An aspartate on a strand of the target, its negative charge within reach of the binder's loops, is the landmark of this site. The target is a CBS domain-containing protein from a Nitrospirota bacterium, and the sequence may be just one domain of it. The binder is a nanobody, numbered sequentially along its chain and not by an antibody scheme. All structures and effects here come from comparing computer predictions, and none is measured.

Target sequence: MNKEVRNIIGETPAPIHTISPDANLLDAVGKMSANSIGCLIVKEGDDYVGIITERDVTNCCARCDDVYEAKVHNAMTGKLSFIKADDTLEHAAQIMRKKGFRHLPVFEKDKIIYVLSIRDLAFAKMDELQTDMDILTEHKFSWELDADKH

Starting nanobody: QVQLVESGGGLVQPGGSLRLSCAASGFTVEYYHMAWFRQAPGKEREGVSWLRSYDGSTTYVDSVKDRFTISRHNANNTVYLQMNMLKPEDTAIYYCAAVTPISIELGEEDFKYWGQGTQVTVSS

Structure prediction before any mutation:
Amino acid sequence: MNKEVRNIIGETPAPIHTISPDANLLDAVGKMSANSIGCLIVKEGDDYVGIITERDVTNCCARCDDVYEAKVHNAMTGKLSFIKADDTLEHAAQIMRKKGFRHLPVFEKDKIIYVLSIRDLAFAKMDELQTDMDILTEHKFSWELDADKH
Amino acid sequence: QVQLVESGGGLVQPGGSLRLSCAASGFTVEYYHMAWFRQAPGKEREGVSWLRSYDGSTTYVDSVKDRFTISRHNANNTVYLQMNMLKPEDTAIYYCAAVTPISIELGEEDFKYWGQGTQVTVSS
């Protein structure tokens, strides 16, 4: 799959949802739920300092003494992996598979413009397969029509 | 407001030691890649040591390896550079710098926040 990550990003991409590292962990959970998203970008001022995912929340709950007192920085991933908008979807998938990530920030001009999900990659692959099936089906019907004329 | 303030520079004899401090305000040093750069007279500024965000792993340019140690004190929001076995070649203005963990390449052009620098002079 040689399509670029940019090809998944629409002309009006969804807003990037952020949260402070000092926010309560449960506020992050509420924001993910309210927006039906699986991750938030962690910002300190204008700087991106991490990412927090549903998996991070789950892991923190397993090890935290007091979830009600936990902060985003206690659960977040500070070691970011990212891709550029002109990287291929195949490269993005390889990074996610190798490192076990389900989300990957997309950068353009030093800004995060999208958060690529494993769901995005799955839907892109499903669309590719559907196109291949449509082409094969059209080819089959075309030769049947030609055979009937002759 | 983001600010980095270096201190601890000065004049020292060859073989001596100095400890540079970089006090940060406006951001939390633990979340950032931190580094020391230096600029000797008539030369381009070069990286000296790097401290990665979170896990605290360190890297050094070969010329200072085993002589310099970068460290971080999160409680004080301060980064240090312990410089031992100083040589005349270490004479330079030393700069503290910071960048968010989104940077994979940690060259001079990738760092966004810089201090004003502190002078280190080894036997002039």
């Amino acid at each position: 799959m040689n399509k670029e990550v940019r090809n998944i990003i629409g002309e009006t991409p969804a807003p990037i949802h952020t949260i402070s590292p000092d926010a309560n962990l449960l506020d992050a959970v509420g924001k993910m739920s309210a927006n039906s998203i699986g991750c938030l970008i962690v910002k300190e001022g204008d700087d991106y300092v991490g990412i927090i995912t549903e998996r991070d929340v789950t892991n923190c709950c397993a090890r935290c003494d007091d979830v009600y007192e936990a902060k985003v920085h206690n659960a977040m991933t500070g070691k970011l992996s990212f891709i550029k908008a002109d990287d291929t979807l195949e490269h993005a998938a390889q990074i996610m598979r190798k490192k076990g990530f389900r989300h990957l920030p997309v950068f353009e001009k030093d800004k995060i413009i999208y958060v690529l999900s494993i769901r995005d990659l799955a839907f892109a692959k499903m669309d590719e397969l559907q196109t291949d099936m449509d082409i094969l089906t059209e080819h089959k019907f075309s030769w049947e029509l030609d055979a009937d004329k002759h | 407001q983001v600010q980095l303030v270096e201190s601890g520079g000065g004049l020292v004899q060859p073989g001596g030691s100095l400890r540079l401090s970089c006090a940060a305000s406006g951001f939390t040093v633990e979340y950032y890649h931190m580094a020391w750069f230096r600029q000797a007279p008539g030369k381009e500024r070069e990286g000296v040591s790097w401290l990665r965000s979170y896990d605290g792993s360190t890297t050094y340019v070969d010329s200072v390896k085993d002589r310099f140690t970068i460290s971080r004190h999160n409680a004080n929001n301060t980064v240090y550079l312990q410089m031992n076995m100083l040589k005349p070649e270490d004479t330079a203005i030393y700069y503290c710098a910071a960048v968010t963990p989104i940077s994979i390449e940690l060259g001079e052009e990738d760092f966004k926040y810089w201090g004003q620098g502190t002078q280190v002079t080894v036997s002039s």

That aspartate is the target's Asp47, and Glu44 adds another acidic group nearby. In the starting model, the binder's Thr28, Tyr32 and Tyr113 hydrogen bond to this pair. The binder's Tyr31 and Tyr54 rest near the target's Val49 and Met76, while its CDR3 loop reaches a largely nonpolar surface formed by the target's Tyr48, Leu80, Phe82 and Phe107. Each swap is made in the binder, on the running best, which is initially the starting design.

Trial 1. What does Y113N, in CDR3, do?

Result: Predicted binding is weaker. The binder's Tyr113 lies against the target's Asp47 and hydrogen bonds to it, whereas the asparagine variant cannot be placed reliably on the target. Asparagine can also donate hydrogen bonds, but it is probably too short to stand in for a ring tipped with a hydroxyl. Tyrosine stays.

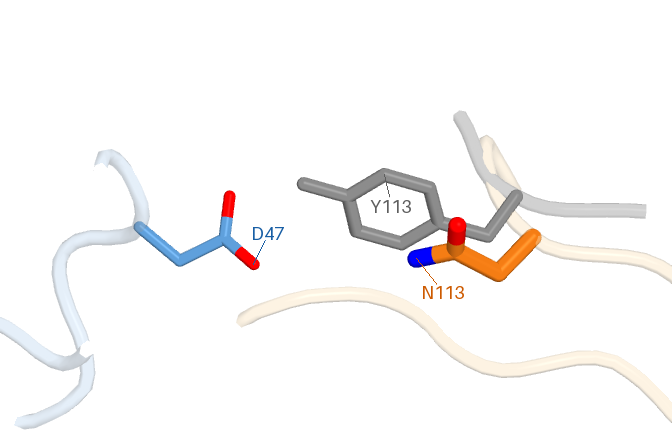
Y113N beside the target's Asp47, with the old side chain in gray, the new one in orange and the target in blue. The close-ups each come from a single predicted structure, whose polar contacts are dashed; a bond that most other predictions lack is treated as absent in the text.

Trial 2. How does the design respond to Y32M, in CDR1?

Result: It is predicted to bind more weakly. The binder's Tyr32 hydrogen bonds to the target's Glu44 and Asp47 and presses against Asp47 and Val49. With methionine, the model of the complex becomes uncertain. A likely reason is that methionine offers nonpolar bulk but no donor for the carboxylates. The swap is dropped.

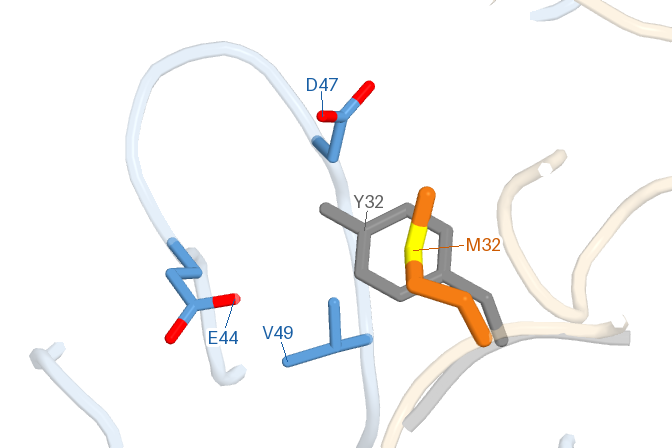
Y32M with the target's Glu44, Asp47 and Val49.

Trial 3. What follows from T28N, also in CDR1?

Result: Predicted binding is about the same. The binder's Thr28 hydrogen bonds to the target's Glu44 through both backbone and side chain, and asparagine keeps only the backbone bond. The side-chain bond therefore seems to add little. The starting design remains the running best.

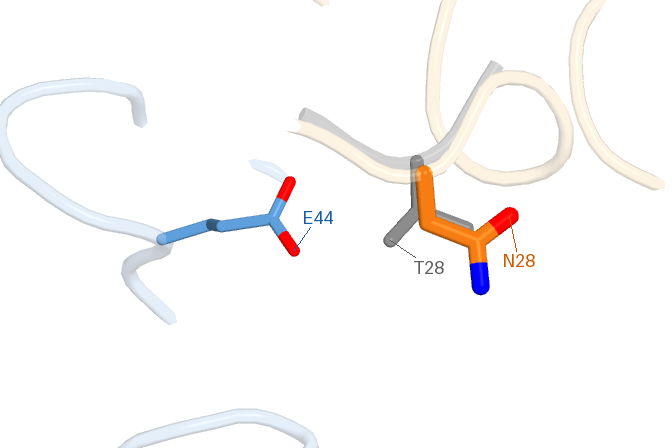
T28N next to the target's Glu44.

Trial 4. What happens when P101F puts an aromatic ring into CDR3?

Result: The swap is predicted to boost binding. The binder's Pro101 touches only the target's Val49. Phenylalanine keeps that contact and extends to Tyr48, Gly50, Gly78, Leu80 and Phe82. Covering more of this nonpolar surface plausibly explains the gain, since glycines leave room for a ring to approach closely. This variant becomes the running best.

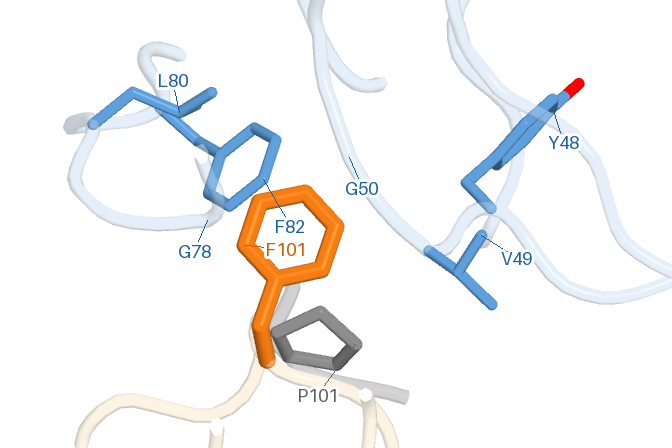
P101F among the target's Tyr48, Val49, Gly50, Gly78, Leu80 and Phe82.

Trial 5. How does Y32R fare in CDR1?

Result: The design is predicted to bind more tightly. In the running best, the binder's Tyr32 hydrogen bonds to the target's Asp47 and leans on Asp47 and Val49. Arginine gives up Val49 but forms salt bridges with both Glu44 and Asp47, while still lying against Asp47. Its broad, positive guanidinium group suits neighboring carboxylates, which apparently outweighs the binder's Phe101 also losing touch with the target's Val49 and Gly50. Arg32 joins Phe101 in the running best.

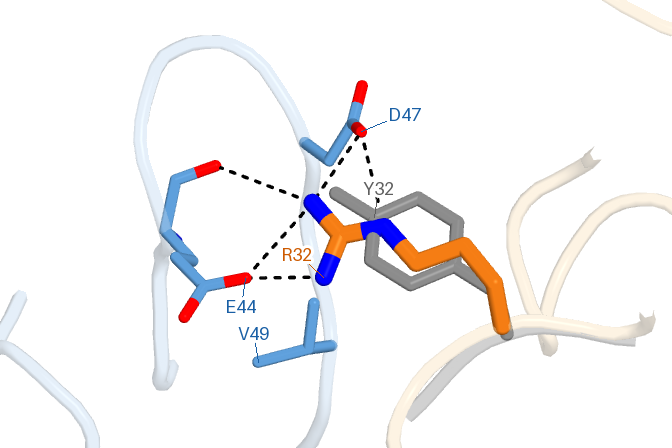
Y32R with the target's Glu44, Asp47 and Val49.

Trial 6. What is the effect of R32T at the same position?

Result: Predicted binding is much weaker. The binder's Arg32 bridges the target's Glu44 and Asp47, and with threonine no dependable binding arrangement emerges. Threonine has a hydroxyl, as tyrosine does, but holds it close to the backbone, probably out of reach of the acids. Arginine is kept.

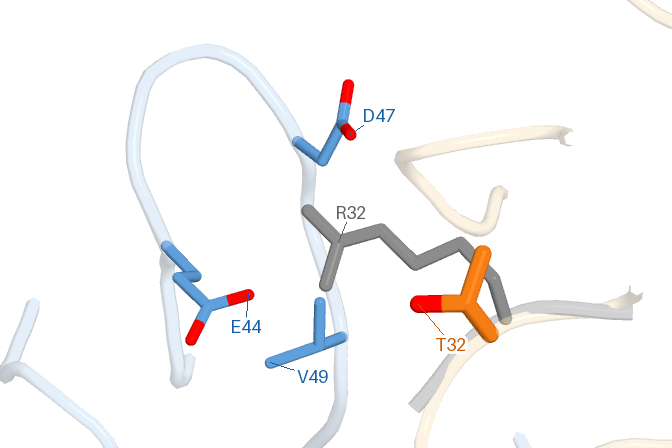
R32T laid onto the earlier design's pose, near the target's Glu44, Asp47 and Val49.

Trial 7. And what of R32S?

Result: This swap is predicted to diminish binding sharply. Serine removes the charge that pairs with the target's Glu44 and Asp47, and the nanobody's position is again poorly defined. Since serine is unbranched, the trouble with threonine is more likely missing reach and charge than branching. The running best is unchanged.

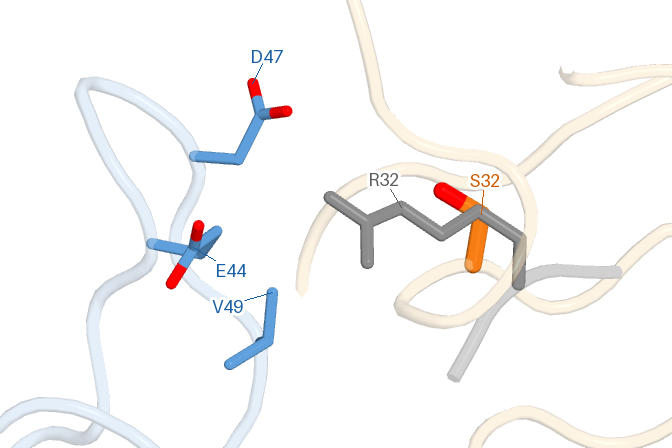
R32S facing the target's Glu44, Asp47 and Val49.

Trial 8. What does L106Q do in CDR3?

Result: Predicted binding barely changes. In the running best, the binder's Leu106 touches the target's Phe82, while the more polar glutamine makes no lasting contact. Losing this touch at no clear cost suggests that it is peripheral. Leucine stays.

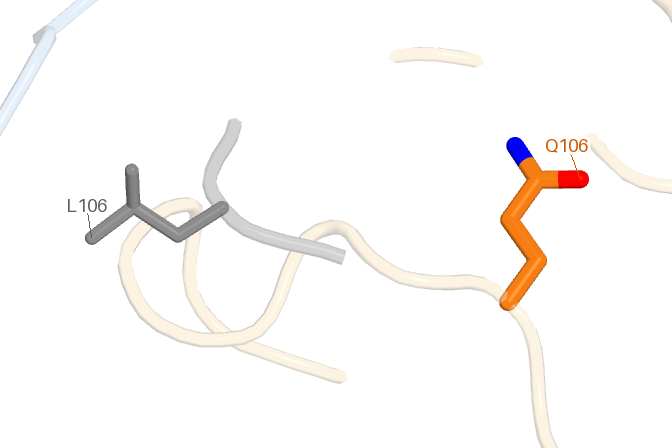
L106Q, with the old binder laid onto the new pose and no target residue close enough to be drawn.

Trial 9. How does R32K, which exchanges one positive side chain for another, turn out?

Result: The variant is predicted to bind far more weakly. In place of arginine's salt bridges to the target's Glu44 and Asp47, there is no trustworthy model of the interface. Charge alone is evidently insufficient. Lysine ends in a compact amino group, which may be unable to span the acids as a flat guanidinium does. Arginine remains.

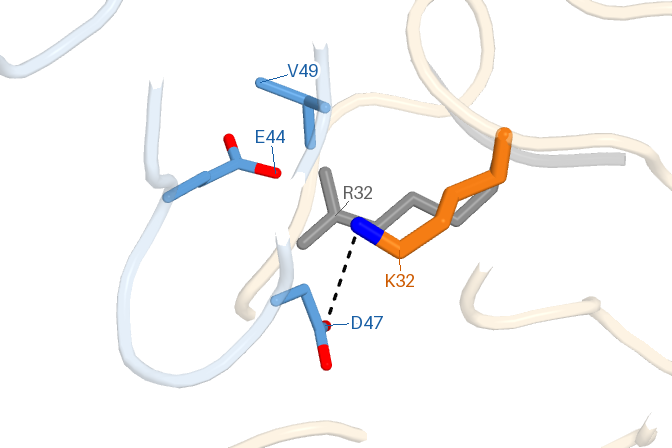
R32K near the target's Glu44, Asp47 and Val49.

Trial 10. What comes of F101P + I102W, at adjacent CDR3 positions?

Result: Predicted binding is much stronger. Beforehand, the binder's Phe101 rests on the target's Lys79 and Leu80, and its Ile102 on Leu80, Phe82 and Phe107. Afterward, the nanobody sits differently. The restored Pro101 touches Val49 and Leu80, while Trp102 keeps isoleucine's partners, adds Tyr48, Gly50 and Pro105, and hydrogen bonds to the backbone of Tyr48. The binder's Ile104 also gains contact with the target's Phe82.

Tryptophan's large ring system and NH donor suit a nonpolar surface with an available backbone carbonyl, and the smaller proline may leave it room. The swaps arrive together, however, so neither can take sole credit. Both enter the running best, alongside Arg32.

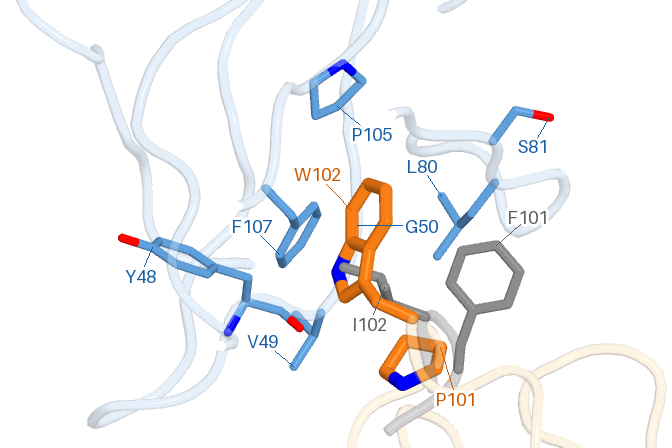
F101P + I102W with the target's Tyr48, Val49, Gly50, Leu80, Ser81, Pro105 and Phe107.

Trial 11. What about Y31L + K112R, in CDR1 and CDR3 respectively?

Result: The pair is predicted to diminish binding. The binder's Tyr31 lies against the target's Pro21, Glu44, Val49 and Met76, and leucine keeps all but Glu44. At binder position 112, lysine and arginine each form a salt bridge with the target's Asp47. The lost ring contact is a possible cause, but this trial cannot separate the swaps. Neither is kept.

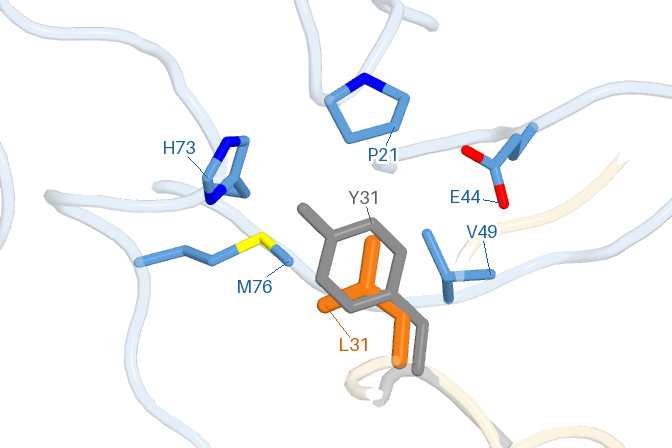
Y31L among the target's Pro21, Glu44, Val49, His73 and Met76.

Trial 12. What happens with R32W in CDR1?

Result: The design is predicted to bind much more weakly. Tryptophan cannot form arginine's salt bridges to the target's Glu44 and Asp47, and the prediction fails to settle on a clear complex. Although it is large and has a donor, its rigid ring probably presents that donor less suitably than arginine or tyrosine does. The swap is discarded.

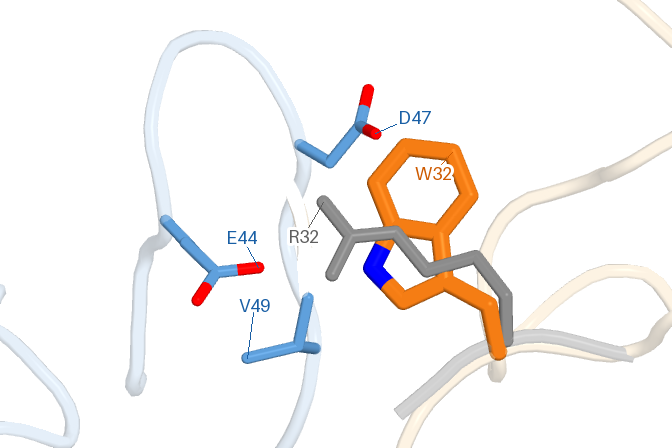
R32W laid onto the earlier design's pose, beside the target's Glu44, Asp47 and Val49.

Trial 13. How does R32I compare with the running best?

Result: Predicted binding is far weaker. The binder loses Arg32's pairing with the target's Glu44 and Asp47, and its placement becomes doubtful. Isoleucine is short and wholly nonpolar, so it presumably leaves these charges without a partner. Arginine stays.

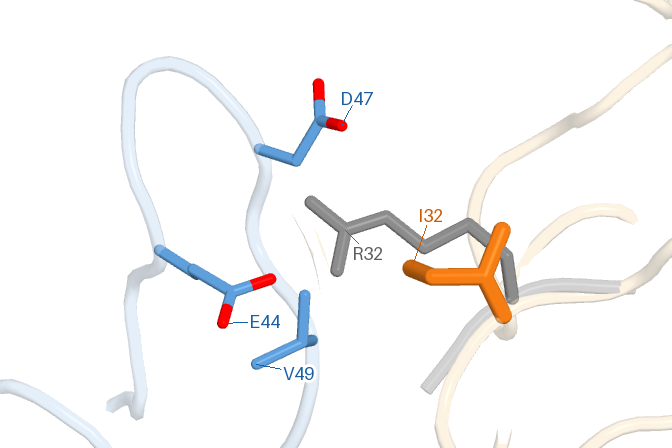
R32I laid onto the earlier design's pose, with the target's Glu44, Asp47 and Val49.

Trial 14. What is the effect of I104M, in CDR3?

Result: The variant is predicted to bind about as tightly as before. Isoleucine and methionine both rest against the target's Phe82, which suggests that a branched or a flexible nonpolar chain serves equally well here. Isoleucine is retained.

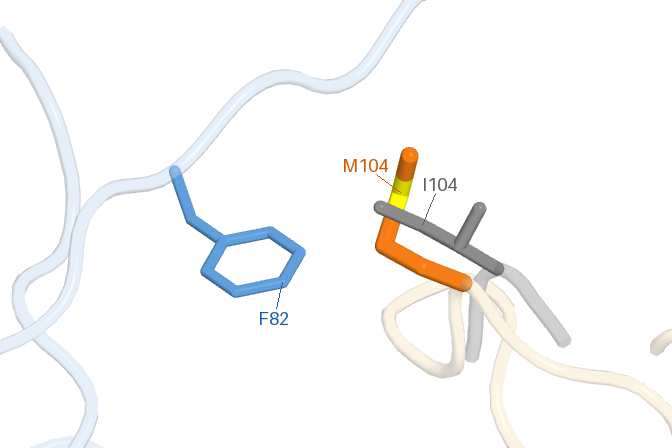
I104M against the target's Phe82.

Trial 15. What follows from W102E, in the same loop?

Result: Predicted binding is weaker. Glutamate still touches the target's Leu80, Phe82 and Phe107, but loses tryptophan's contacts with Tyr48, Gly50 and Pro105, along with the hydrogen bond to the Tyr48 backbone. The binder's Pro101 also parts from the target's Leu80. A smaller, charged group with no donor seems a poor match for this surface. Tryptophan stays.

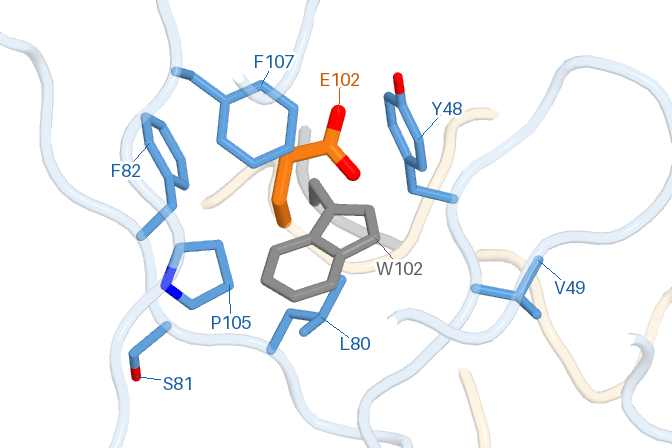
W102E with the target's Tyr48, Val49, Leu80, Ser81, Phe82, Pro105 and Phe107.

Trial 16. What does F27Y do in CDR1?

Result: Predicted binding is essentially unchanged. The binder's Phe27 only grazes the target's Glu44, and so does tyrosine, whose added hydroxyl makes no new bond to the target. The running best keeps phenylalanine.

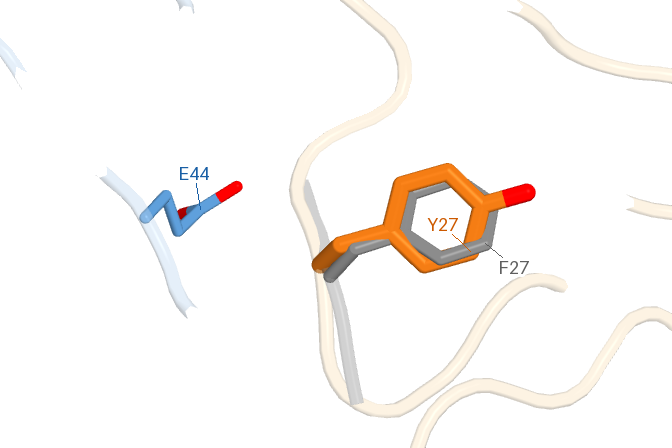
F27Y near the target's Glu44.

Trial 17. How does the design respond to F27T + Y113F?

Result: It is predicted to bind far more weakly. The binder's Thr27 gains a hydrogen bond to the target's Glu44, while its Phe113 still lies against the target's Asp47 but cannot hydrogen bond to it. Losing that hydroxyl may be costly, as may removing a ring at position 27 that often supports the shape of CDR1. The contributions cannot be separated, and both swaps are dropped.

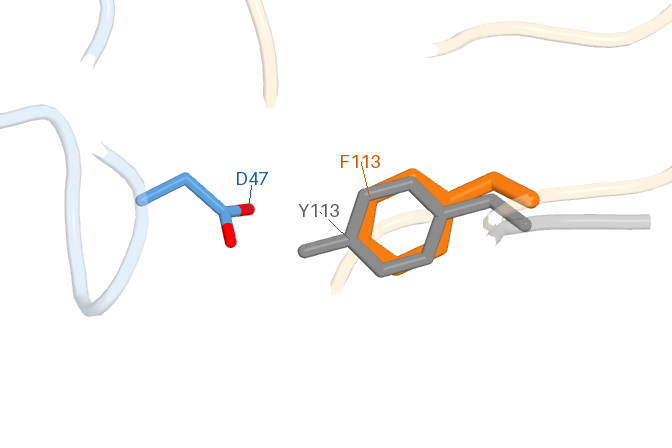
Y113F beside the target's Asp47.

Trial 18. What comes of R32M + K112L?

Result: Together they are predicted to diminish binding greatly. In the running best, the binder's Arg32 pairs with the target's Glu44 and Asp47, and its Lys112 with Asp47. Nonpolar replacements remove these salt bridges and leave the binding geometry unresolved. Methionine at position 32 already fares poorly in trial 2, so the separate cost of K112L is unknown. Neither is carried forward.

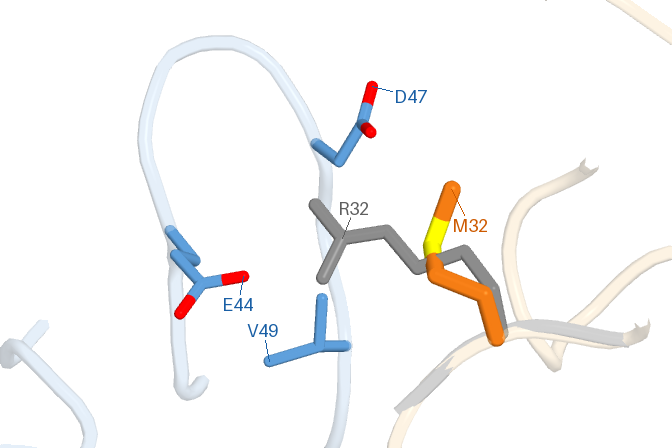
R32M laid onto the earlier design's pose, near the target's Glu44, Asp47 and Val49.

The best design overall is the one from trial 10. It differs from the start by Y32R + I102W, with position 101 back at proline. It is predicted to bind much more tightly than the starting nanobody, and its interface is modelled with confidence.

Final nanobody: QVQLVESGGGLVQPGGSLRLSCAASGFTVEYRHMAWFRQAPGKEREGVSWLRSYDGSTTYVDSVKDRFTISRHNANNTVYLQMNMLKPEDTAIYYCAAVTPWSIELGEEDFKYWGQGTQVTVSS

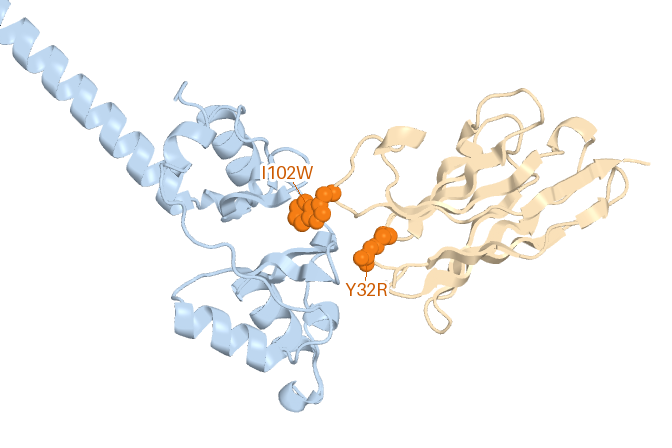
The whole final complex, with the target in pale blue, the binder in pale orange and the side chains that differ from the start as orange spheres.

The predictions favor a binder that serves both the acidic and the nonpolar parts of this site. For the target's Glu44 and Asp47, they favor arginine at binder position 32, with tyrosine a lesser option. Short or nonpolar side chains, tryptophan and even lysine are best avoided there. Tyrosine at binder position 113 supplies a further hydrogen bond to Asp47, and Lys112 a salt bridge, though the latter is never tested alone.

For the surface around the target's Tyr48, Leu80, Phe82 and Phe107, the predictions favor a large aromatic side chain in CDR3. The best arrangement seen is Trp102 next to Pro101, with the ring NH bonded to the target backbone, and glutamate at 102 is disfavored. The binder's Tyr31 and Tyr54 cover the target's Val49 and Met76 and are reasonable to keep, although neither is tested on its own. Binder positions 27, 28, 104 and 106 tolerate the single swaps tried, without any predicted gain.